Designing a minibinder against a Spiroplasma GNAT family acetyltransferase

Target sequence: MEGINFRAVFNVDNKLFFDALLVRKKVFVDEQNVDITEEIDDFDDKAYHVVGYLLNEAVCCARIYSNDNKWYWGRIAVLGKYRGKKIGNKLMDFLKDFSKKELSLHEVYIHAQNYAVNFYEKNGFKKISDVYMDTNIEHVDMKLLIENED

Starting binder sequence: MKEKFRLFIPKDGDRFEVFIKIDKDVSPEEREEIISFFNRVQDESFTINSYEKLEKFVEKVEKFQ

Predicted complex (target, then binder):
Amino acid sequence: MEGINFRAVFNVDNKLFFDALLVRKKVFVDEQNVDITEEIDDFDDKAYHVVGYLLNEAVCCARIYSNDNKWYWGRIAVLGKYRGKKIGNKLMDFLKDFSKKELSLHEVYIHAQNYAVNFYEKNGFKKISDVYMDTNIEHVDMKLLIENED
Amino acid sequence: MKEKFRLFIPKDGDRFEVFIKIDKDVSPEEREEIISFFNRVQDESFTINSYEKLEKFVEKVEKFQ
């Protein structure tokens, strides 16, 4: 748990993105049966990819990208054997800090899988849509305000 | 001469994983052909766990494009 090191790199031509792909495959493709031919999309080329490492092992990932003047976090995953160890919360803390300090963002959005809504609410997100289907998985849109949370 | 898809081939321990991004401008018919090709290669029942196998896989992809 202690000693997790987060790194972020822009675009796909780097080892960090390859590490993120392996985490994404294990969680979204292998566990959730997302079609592997749909896993990489056009936003990956224009995203900041985030990976959390325990020593040299990639254990969680996310991406941060812009679409239509809104900024999103997505592809948020923690490997199964590392769940229940608060790694997801540490990832949220890194994403908030990176979004604020490196990207100067005041708000971010997610297309959250419905089963994880409580996790996102505990990290400050609020629902902004009804439940909808995407890739045969229930989703809900959520928004986080980053600035001045005194 | 535009590439119709791109492969990403990260190494996971002793083997290679293969991911595909299909260009958004390919026609639905071309997309189905590319997916069918990709699935056939993946269904060959073995992991790419050597550079020789990786080389043969890359050759198949290049001939398809």
């Amino acid at each position: 748990m202690e000693g997790i090191n987060f790194r972020a790199v822009f675009n796909v031509d780097n080892k960090l993105f390859f590490d993120a792909l392996l985490v994404r495959k294990k969680v979204f493709v292998d566990e959730q049966n997302v079609d592997i031919t749909e896993e990489i999309d056009d936003f990956d080329d224009k995203a900041y990819h985030v990976v959390g490492y325990l020593l040299n092992e990639a254990v969680c990932c996310a991406r941060i990208y812009s679409n239509d003047n809104k900024w999103y976090w997505g592809r948020i995953a923690v490997l199964g054997k590392y769940r229940g160890k608060k790694i997801g919360n540490k990832l949220m803390d890194f994403l908030k800090d990176f979004s604020k300090k490196e990207l100067s963002l005041h708000e971010v959005y997610i297309h959250a899988q419905n089963y994880a809504v409580n996790f996102y609410e505990k990290n400050g997100f609020k629902k902004i849509s009804d439940v909808y289907m995407d890739t045969n998985i229930e989703h809900v849109d959520m928004k986080l305000l980053i600035e001045n949370e005194d | 001469m535009k590439e119709k898809f791109r492969l990403f081939i990260p190494k996971d321990g002793d083997r290679f994983e293969v991911f595909i991004k299909i260009d958004k401008d390919v026609s639905p018919e071309e997309r189905e052909e590319i997916i069918s090709f990709f699935n056939r290669v993946q269904d060959e029942s073995f992991t790419i766990n050597s550079y020789e196998k990786l080389e043969k896989f890359v050759e198949k992809v290049e001939k398809f494009q």

All structures and binding changes described here are computational predictions, not experimental observations.

1. With E17I+F64L in the binder, predicted binding went up, and both substitutions were kept. On the binder's second strand, E17 had lain against target L22 and K25, forming a salt bridge with the lysine. I17 gave up that bridge but kept both packing contacts, plausibly because leucine and the stem of lysine offer a nonpolar surface. Binder F46 also reached target I36. Position 64, in the second helix, had no lasting target contact, though its share of the gain was not tested separately.

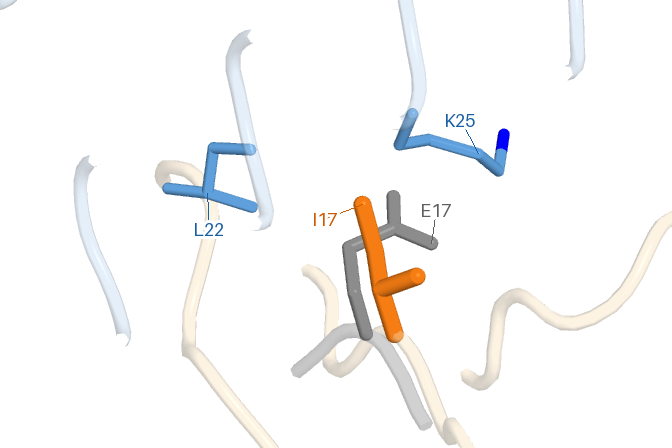
E17I beside target L22 and K25, with the old side chain gray, the new one orange and target residues blue. These views use one predicted model apiece and draw its polar contacts as dashes; the discussion ignores those that don't recur across predictions.

2. Modelling N39H suggested better binding, and it was carried forward. In the binder's first helix, N39 had only grazed target T37. H39 packed against that threonine and hydrogen-bonded to target D35, while binder F46 lost its contact with target I36. Histidine probably suited this spot because its ring provides both a flat packing face and a hydrogen-bond donor.

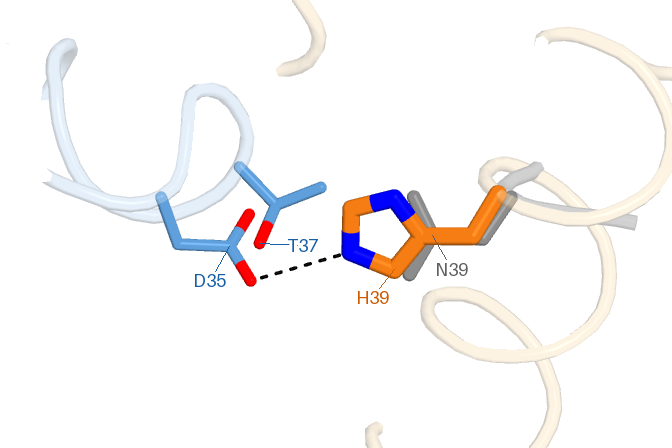
N39H with target D35 and T37.

3. The prediction placed V41Q+Y51I about level with the best design so far, and neither substitution was kept. These positions, one in each binder helix, had no persistent target contact before or after, consistent with the lack of change.

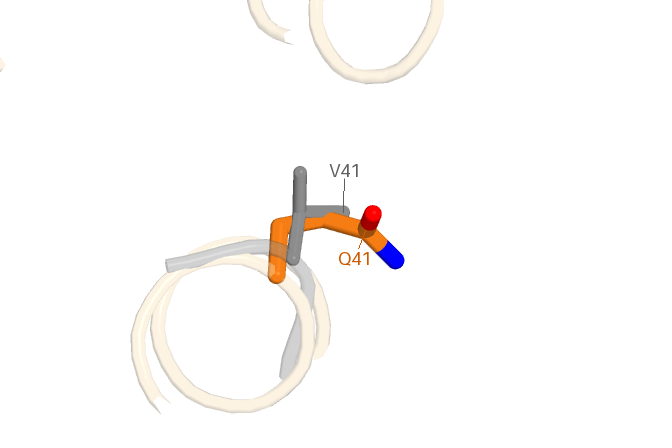
V41Q, with no target residue close enough to draw.

4. For I9G+I20M, predicted binding fell sharply, and the pair was discarded. Binder I9, on the first strand, had brushed target F18, while binder I20, on the second, had rested on target T37. The variant could not be placed reliably, so its contacts were unknown. Replacing β-branched isoleucines, especially with flexible glycine, may have destabilized the strands.

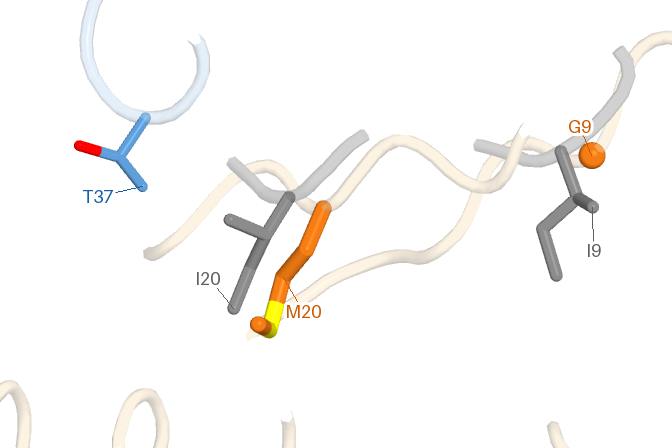
I20M and I9G, with target T37.

5. Modelling E3P+P10V+I17V+Y51E suggested better binding, and all four were kept. On the first strand, P10 had contacted target F18 and L22, whereas V10 contacted F18 and L21. The shorter V17 retained target K25 but lost L22. Binder D12 formed salt bridges with target K25 and K26, although it also approached the like-charged target D30. Binder positions 3 and 51 stayed off the interface. Valine suits both a strand and a hydrophobic patch, but no single substitution could be credited.

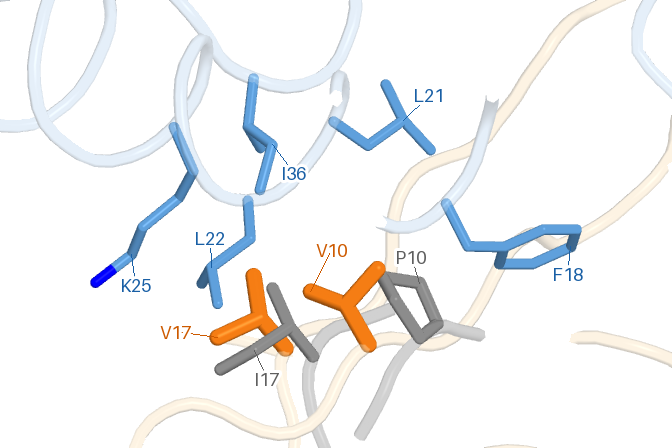
P10V and I17V near target F18, L21, L22, K25 and I36.

6. V17I+E32K came out about level with the best design so far in predicted binding and was not adopted. Either residue at binder position 17 packed against target K25, and position 32, in the first helix, made no stable contact. Binder D12 lost both its bridge to target K25 and its unfavorable approach to target D30, and binder K21 lost a bridge to target D45. These shifts apparently had little net effect.

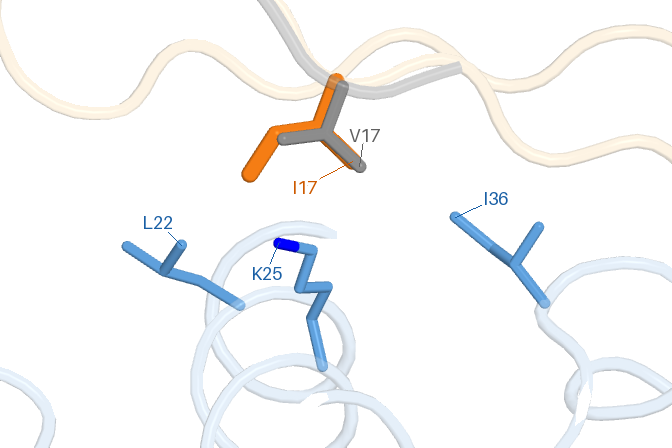
V17I near target L22, K25 and I36.

7. With F19N, predicted binding went down, so phenylalanine stayed. From the second strand, F19 had spanned target L21, K25, I36, E39 and I40, while N19 reached only the two isoleucines. Binder K21 gained contact with target D41, but the same salt bridges disappeared as in design 6. Since that design had held level, the likelier cause was that a small polar amide could not replace the ring's broad hydrophobic surface.

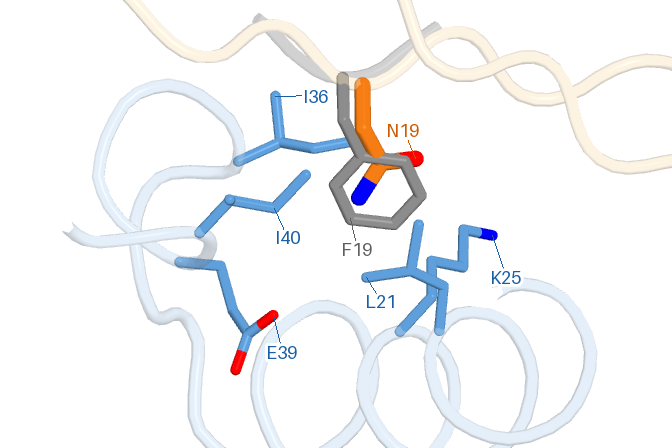
F19N among target L21, K25, I36, E39 and I40.

8. Modelling K11P+V17I+E44K suggested poorer binding, and the set was dropped. P11 grazed target F18 as well as the L22 that K11 had brushed. I17 still met target K25, and binder position 44 remained out of contact. Binder F8, however, lost target F18 and L21, and binder V10 shifted from L21 to L22. New contacts from binder K24 and F46 evidently did not compensate. Proline lacks a backbone NH and may have distorted the first strand, pulling F8 out of place.

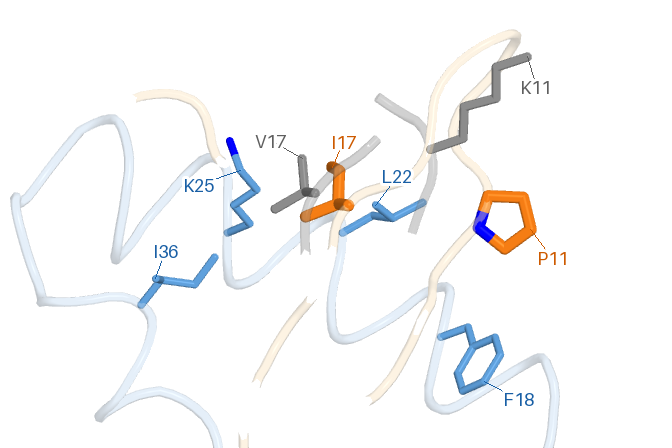
V17I and K11P near target F18, L22, K25 and I36.

9. The prediction put R6K+F8I+I20H+I35S far below the best design so far, and none was kept. K6 lost the salt bridge that R6 had made with target D13. F8 had touched target V12, F17, F18, L21 and I40, but I8 retained only F18 and L21. H20 still packed on target T37, whereas S35, in the first helix, only skimmed it. Despite some new packing elsewhere, shrinking side chains at several sites probably left too little surface buried.

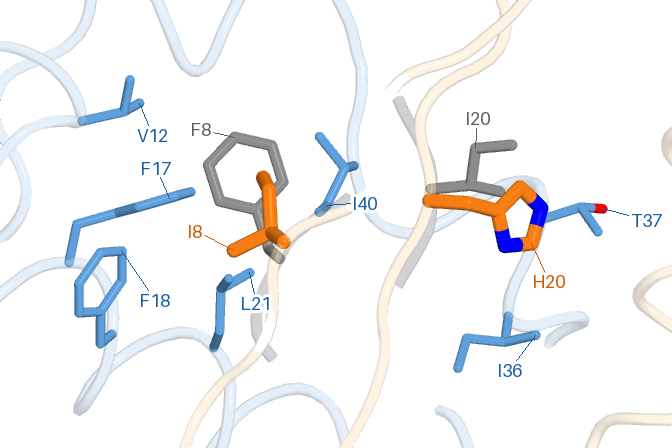
F8I and I20H with target V12, F17, F18, L21, I36, T37 and I40.

10. For K11L+F19E+I20M, predicted binding dropped steeply, and the design was set aside. No dependable binding arrangement emerged. K11 had been marginal and I20 had contacted target T37, but F19 had covered a largely hydrophobic patch. Glutamate there would risk burying a charge near target E39. That was a plausible cause, although I20M had also been present when design 4 could not be placed.

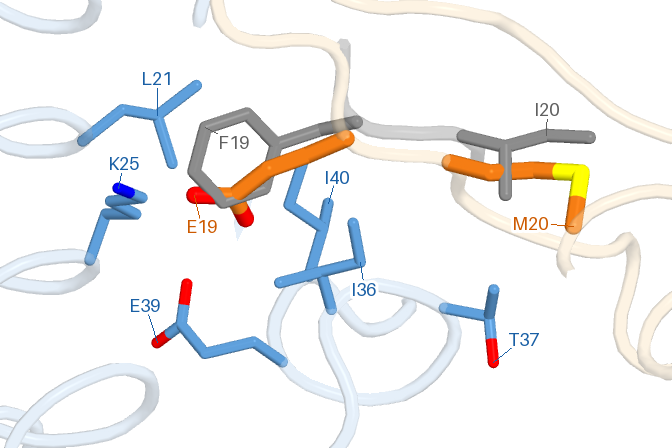
F19E and I20M with target L21, K25, I36, T37, E39 and I40.

11. Modelling V10Y+H39N suggested much poorer binding, and both were rejected. The model could not settle on a placement. Returning to asparagine undid the gain of design 2, giving up the histidine that engaged target D35 and T37. Tyrosine may also have been too bulky for the space beside target F18 and L21, a region where proline and valine had both fitted.

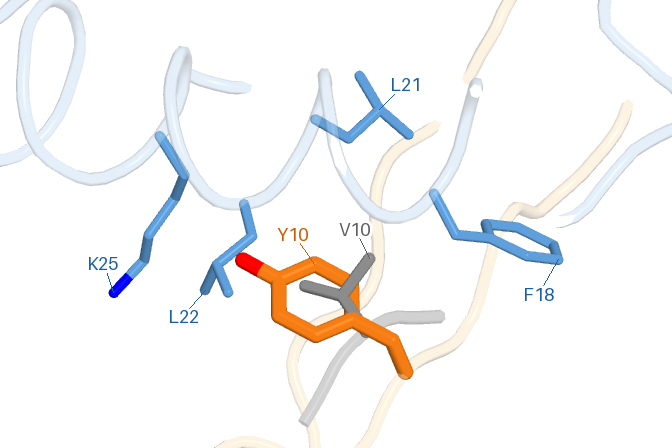
V10Y near target F18, L21, L22 and K25.

12. D12L+I20V fell far below the best design so far in predicted binding and was not kept. L12 preserved packing on target L22 and removed the like-charge approach to target D30, but could form no salt bridge with target K25 or K26. V20 still contacted target T37. The K25 bridge had been dispensable in design 6, so losing the K26 bridge was a likelier explanation, perhaps compounded by the smaller side chain at position 20.

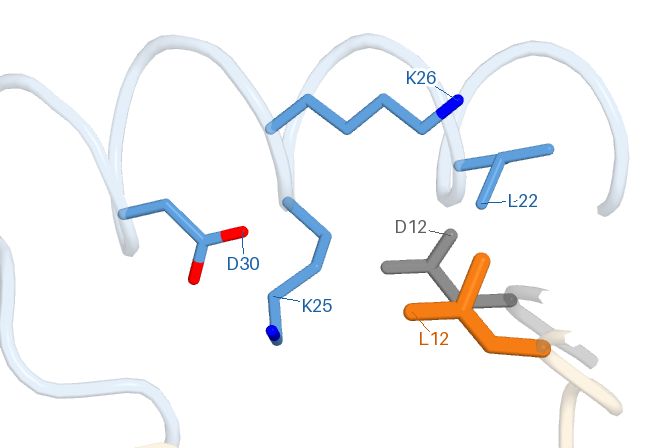
D12L near target L22, K25, K26 and D30.

13. With V17I+I22V+F46P, predicted binding rose, and all three were carried forward. I17 packed on target K25 as valine had. On the second strand, V22 lost a glancing contact with target D42, and loop position 46 had no lasting contact before or after. Binder K21 gained target D41 but lost its bridge to D45, while binder D12 moved away from target K25 and D30. These contacts did not readily explain the gain, and V17I had brought none in design 6. Proline might have stiffened the loop.

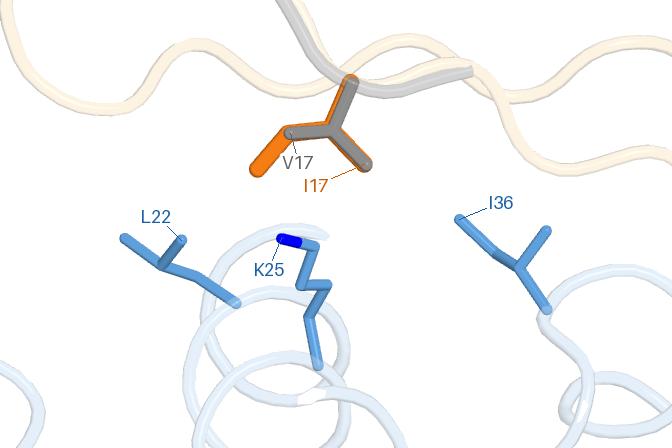
V17I alongside target L22, K25 and I36.

14. Modelling R6P+D12N+H39F suggested far weaker binding, and the set was discarded. The variant had no reliable placement. Each substitution removed a group that had made a polar interaction: binder R6 with target D13, binder D12 with target K26, and binder H39 with target D35. Proline could also have disrupted the first strand, and these effects could not be separated.

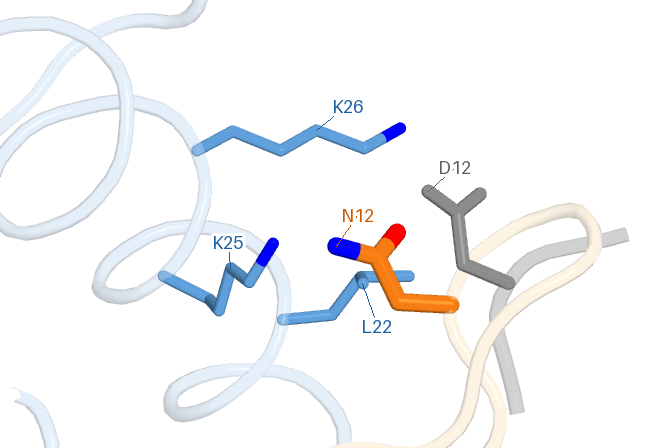
D12N, laid onto the earlier design's pose, with target L22, K25 and K26.

15. The prediction placed F8Q below the best design so far, so F8 was retained. Glutamine still reached target F18, L21 and I40 but lost V12 and F17, and binder R6 switched its salt bridge from target D13 to D45. This lone substitution suggested that the hydrophobic cluster preferred a large nonpolar ring to a flexible polar chain.

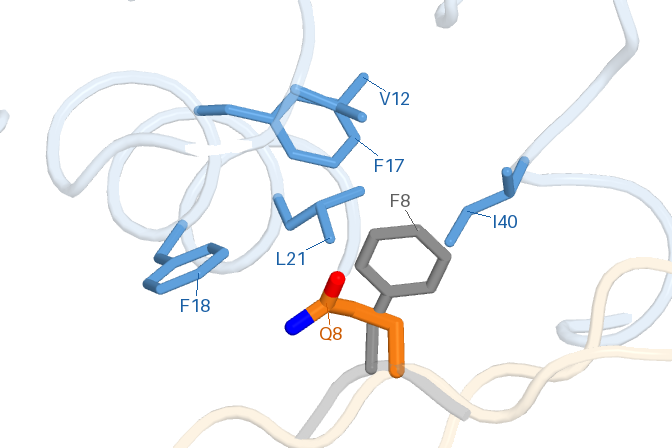
F8Q among target V12, F17, F18, L21 and I40.

16. For I35L, predicted binding was essentially unchanged, and isoleucine stayed. Both side chains packed against target T37 from the binder's first helix. They are equal in size and similarly hydrophobic, so the exact branching seemed to matter little here.

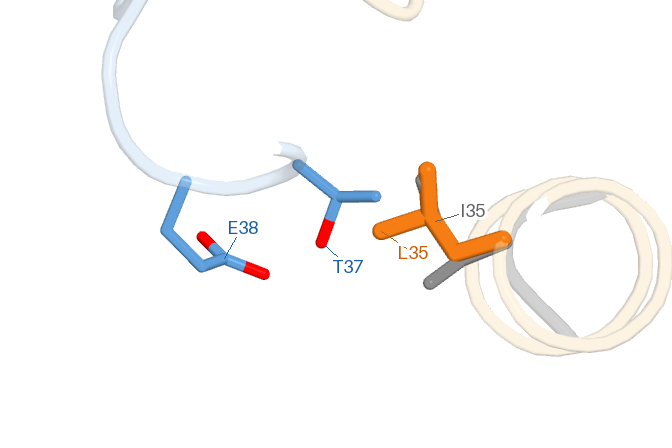
I35L near target T37 and E38.

17. Modelling R6K+F8H+I9V+Q42R suggested much poorer binding, and none was adopted. This time K6 kept the bridge to target D13, but H8 held only target I40 out of the cluster that F8 had covered. V9 lost a faint contact with target F18, and binder position 42 still just brushed target I36. The smaller, more polar ring at position 8 was the leading suspect, in line with design 15.

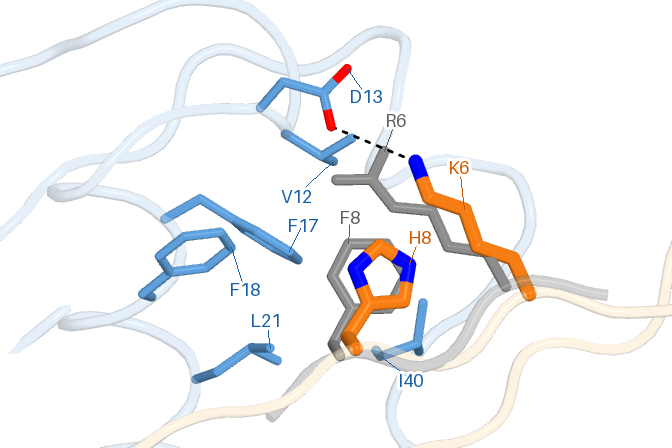
F8H and R6K with target V12, D13, F17, F18, L21 and I40.

18. F19A+K21I+R31V landed far below the best design so far in predicted binding and was dropped. Its position on the target was too uncertain to assign contacts. Alanine removed the broad packing surface of F19. The other substitutions removed positive charges that had paired with the target, K21 on the second strand with D42 and R31 in the first helix with E38. Any of these losses could have contributed.

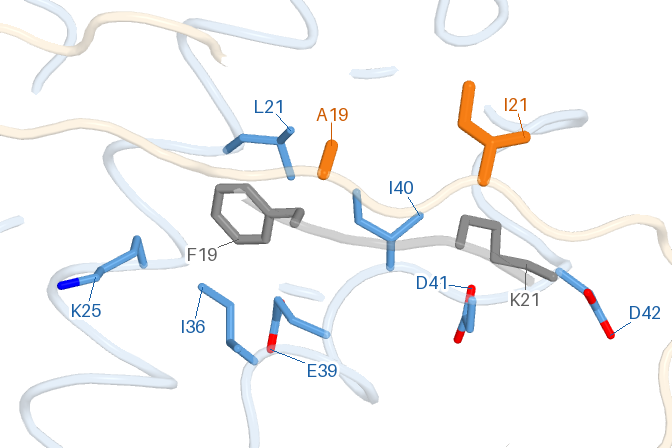
K21I and F19A, laid onto the earlier design's pose, with target L21, K25, I36, E39, I40, D41 and D42.

19. With F8I+D12E+I35F+F38T, predicted binding declined steeply, and the set was not kept. I8 touched only target F18, while E12 preserved the aspartate's contacts with target L22 and K26. In the first helix, F35 made only glancing contact with target T37, though T38 still packed on it as F38 had. Binder K21 regained target D45, but binder V10, F19 and K21 each lost some packing. Reduced coverage at position 8 probably contributed, with a poor fit at 35 perhaps adding to it.

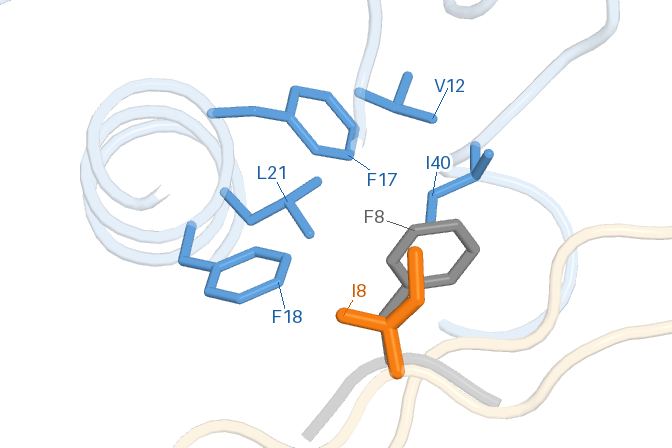
F8I among target V12, F17, F18, L21 and I40.

Design 13 was the best overall, with a confidently modelled interface and far better predicted binding than the start. It carried E3P+P10V+E17I+I22V+N39H+F46P+Y51E+F64L.

Final binder sequence: MKPKFRLFIVKDGDRFIVFIKVDKDVSPEEREEIISFFHRVQDESPTINSEEKLEKFVEKVEKLQ

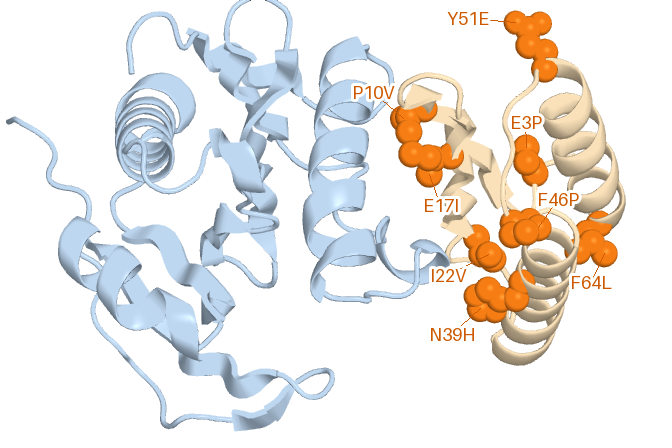
The final complex, with the target pale blue, the binder pale orange and side chains that differ from the start as orange spheres.

The predictions favored a hydrophobic strand face built around two binder phenylalanines: F8 against target V12, F17, F18, L21 and I40, and F19 against target L21, K25, I36, E39 and I40. Every design that replaced either fared worse, including a single substitution at each. Beside them, compact nonpolar residues suited the binder, with valine at 10 and isoleucine or valine at 17. Around target T37, the favored binder residues were I20, isoleucine or leucine at 35, F38 and H39. The histidine, which also hydrogen-bonded to target D35, was the only gain traced to one substitution.

The preferred design also matched the surrounding charges, pairing binder R6, K21 and R31 with target D13, D42 and E38, and binder D12 with target K26, although none of these bridges was tested alone. The predictions argued most clearly against smaller or polar replacements for F8 and F19. More tentatively, since the evidence came from combined substitutions, they disfavored removing those charges, replacing I20, adding bulk at binder position 10, or introducing glycine or proline into the first strand.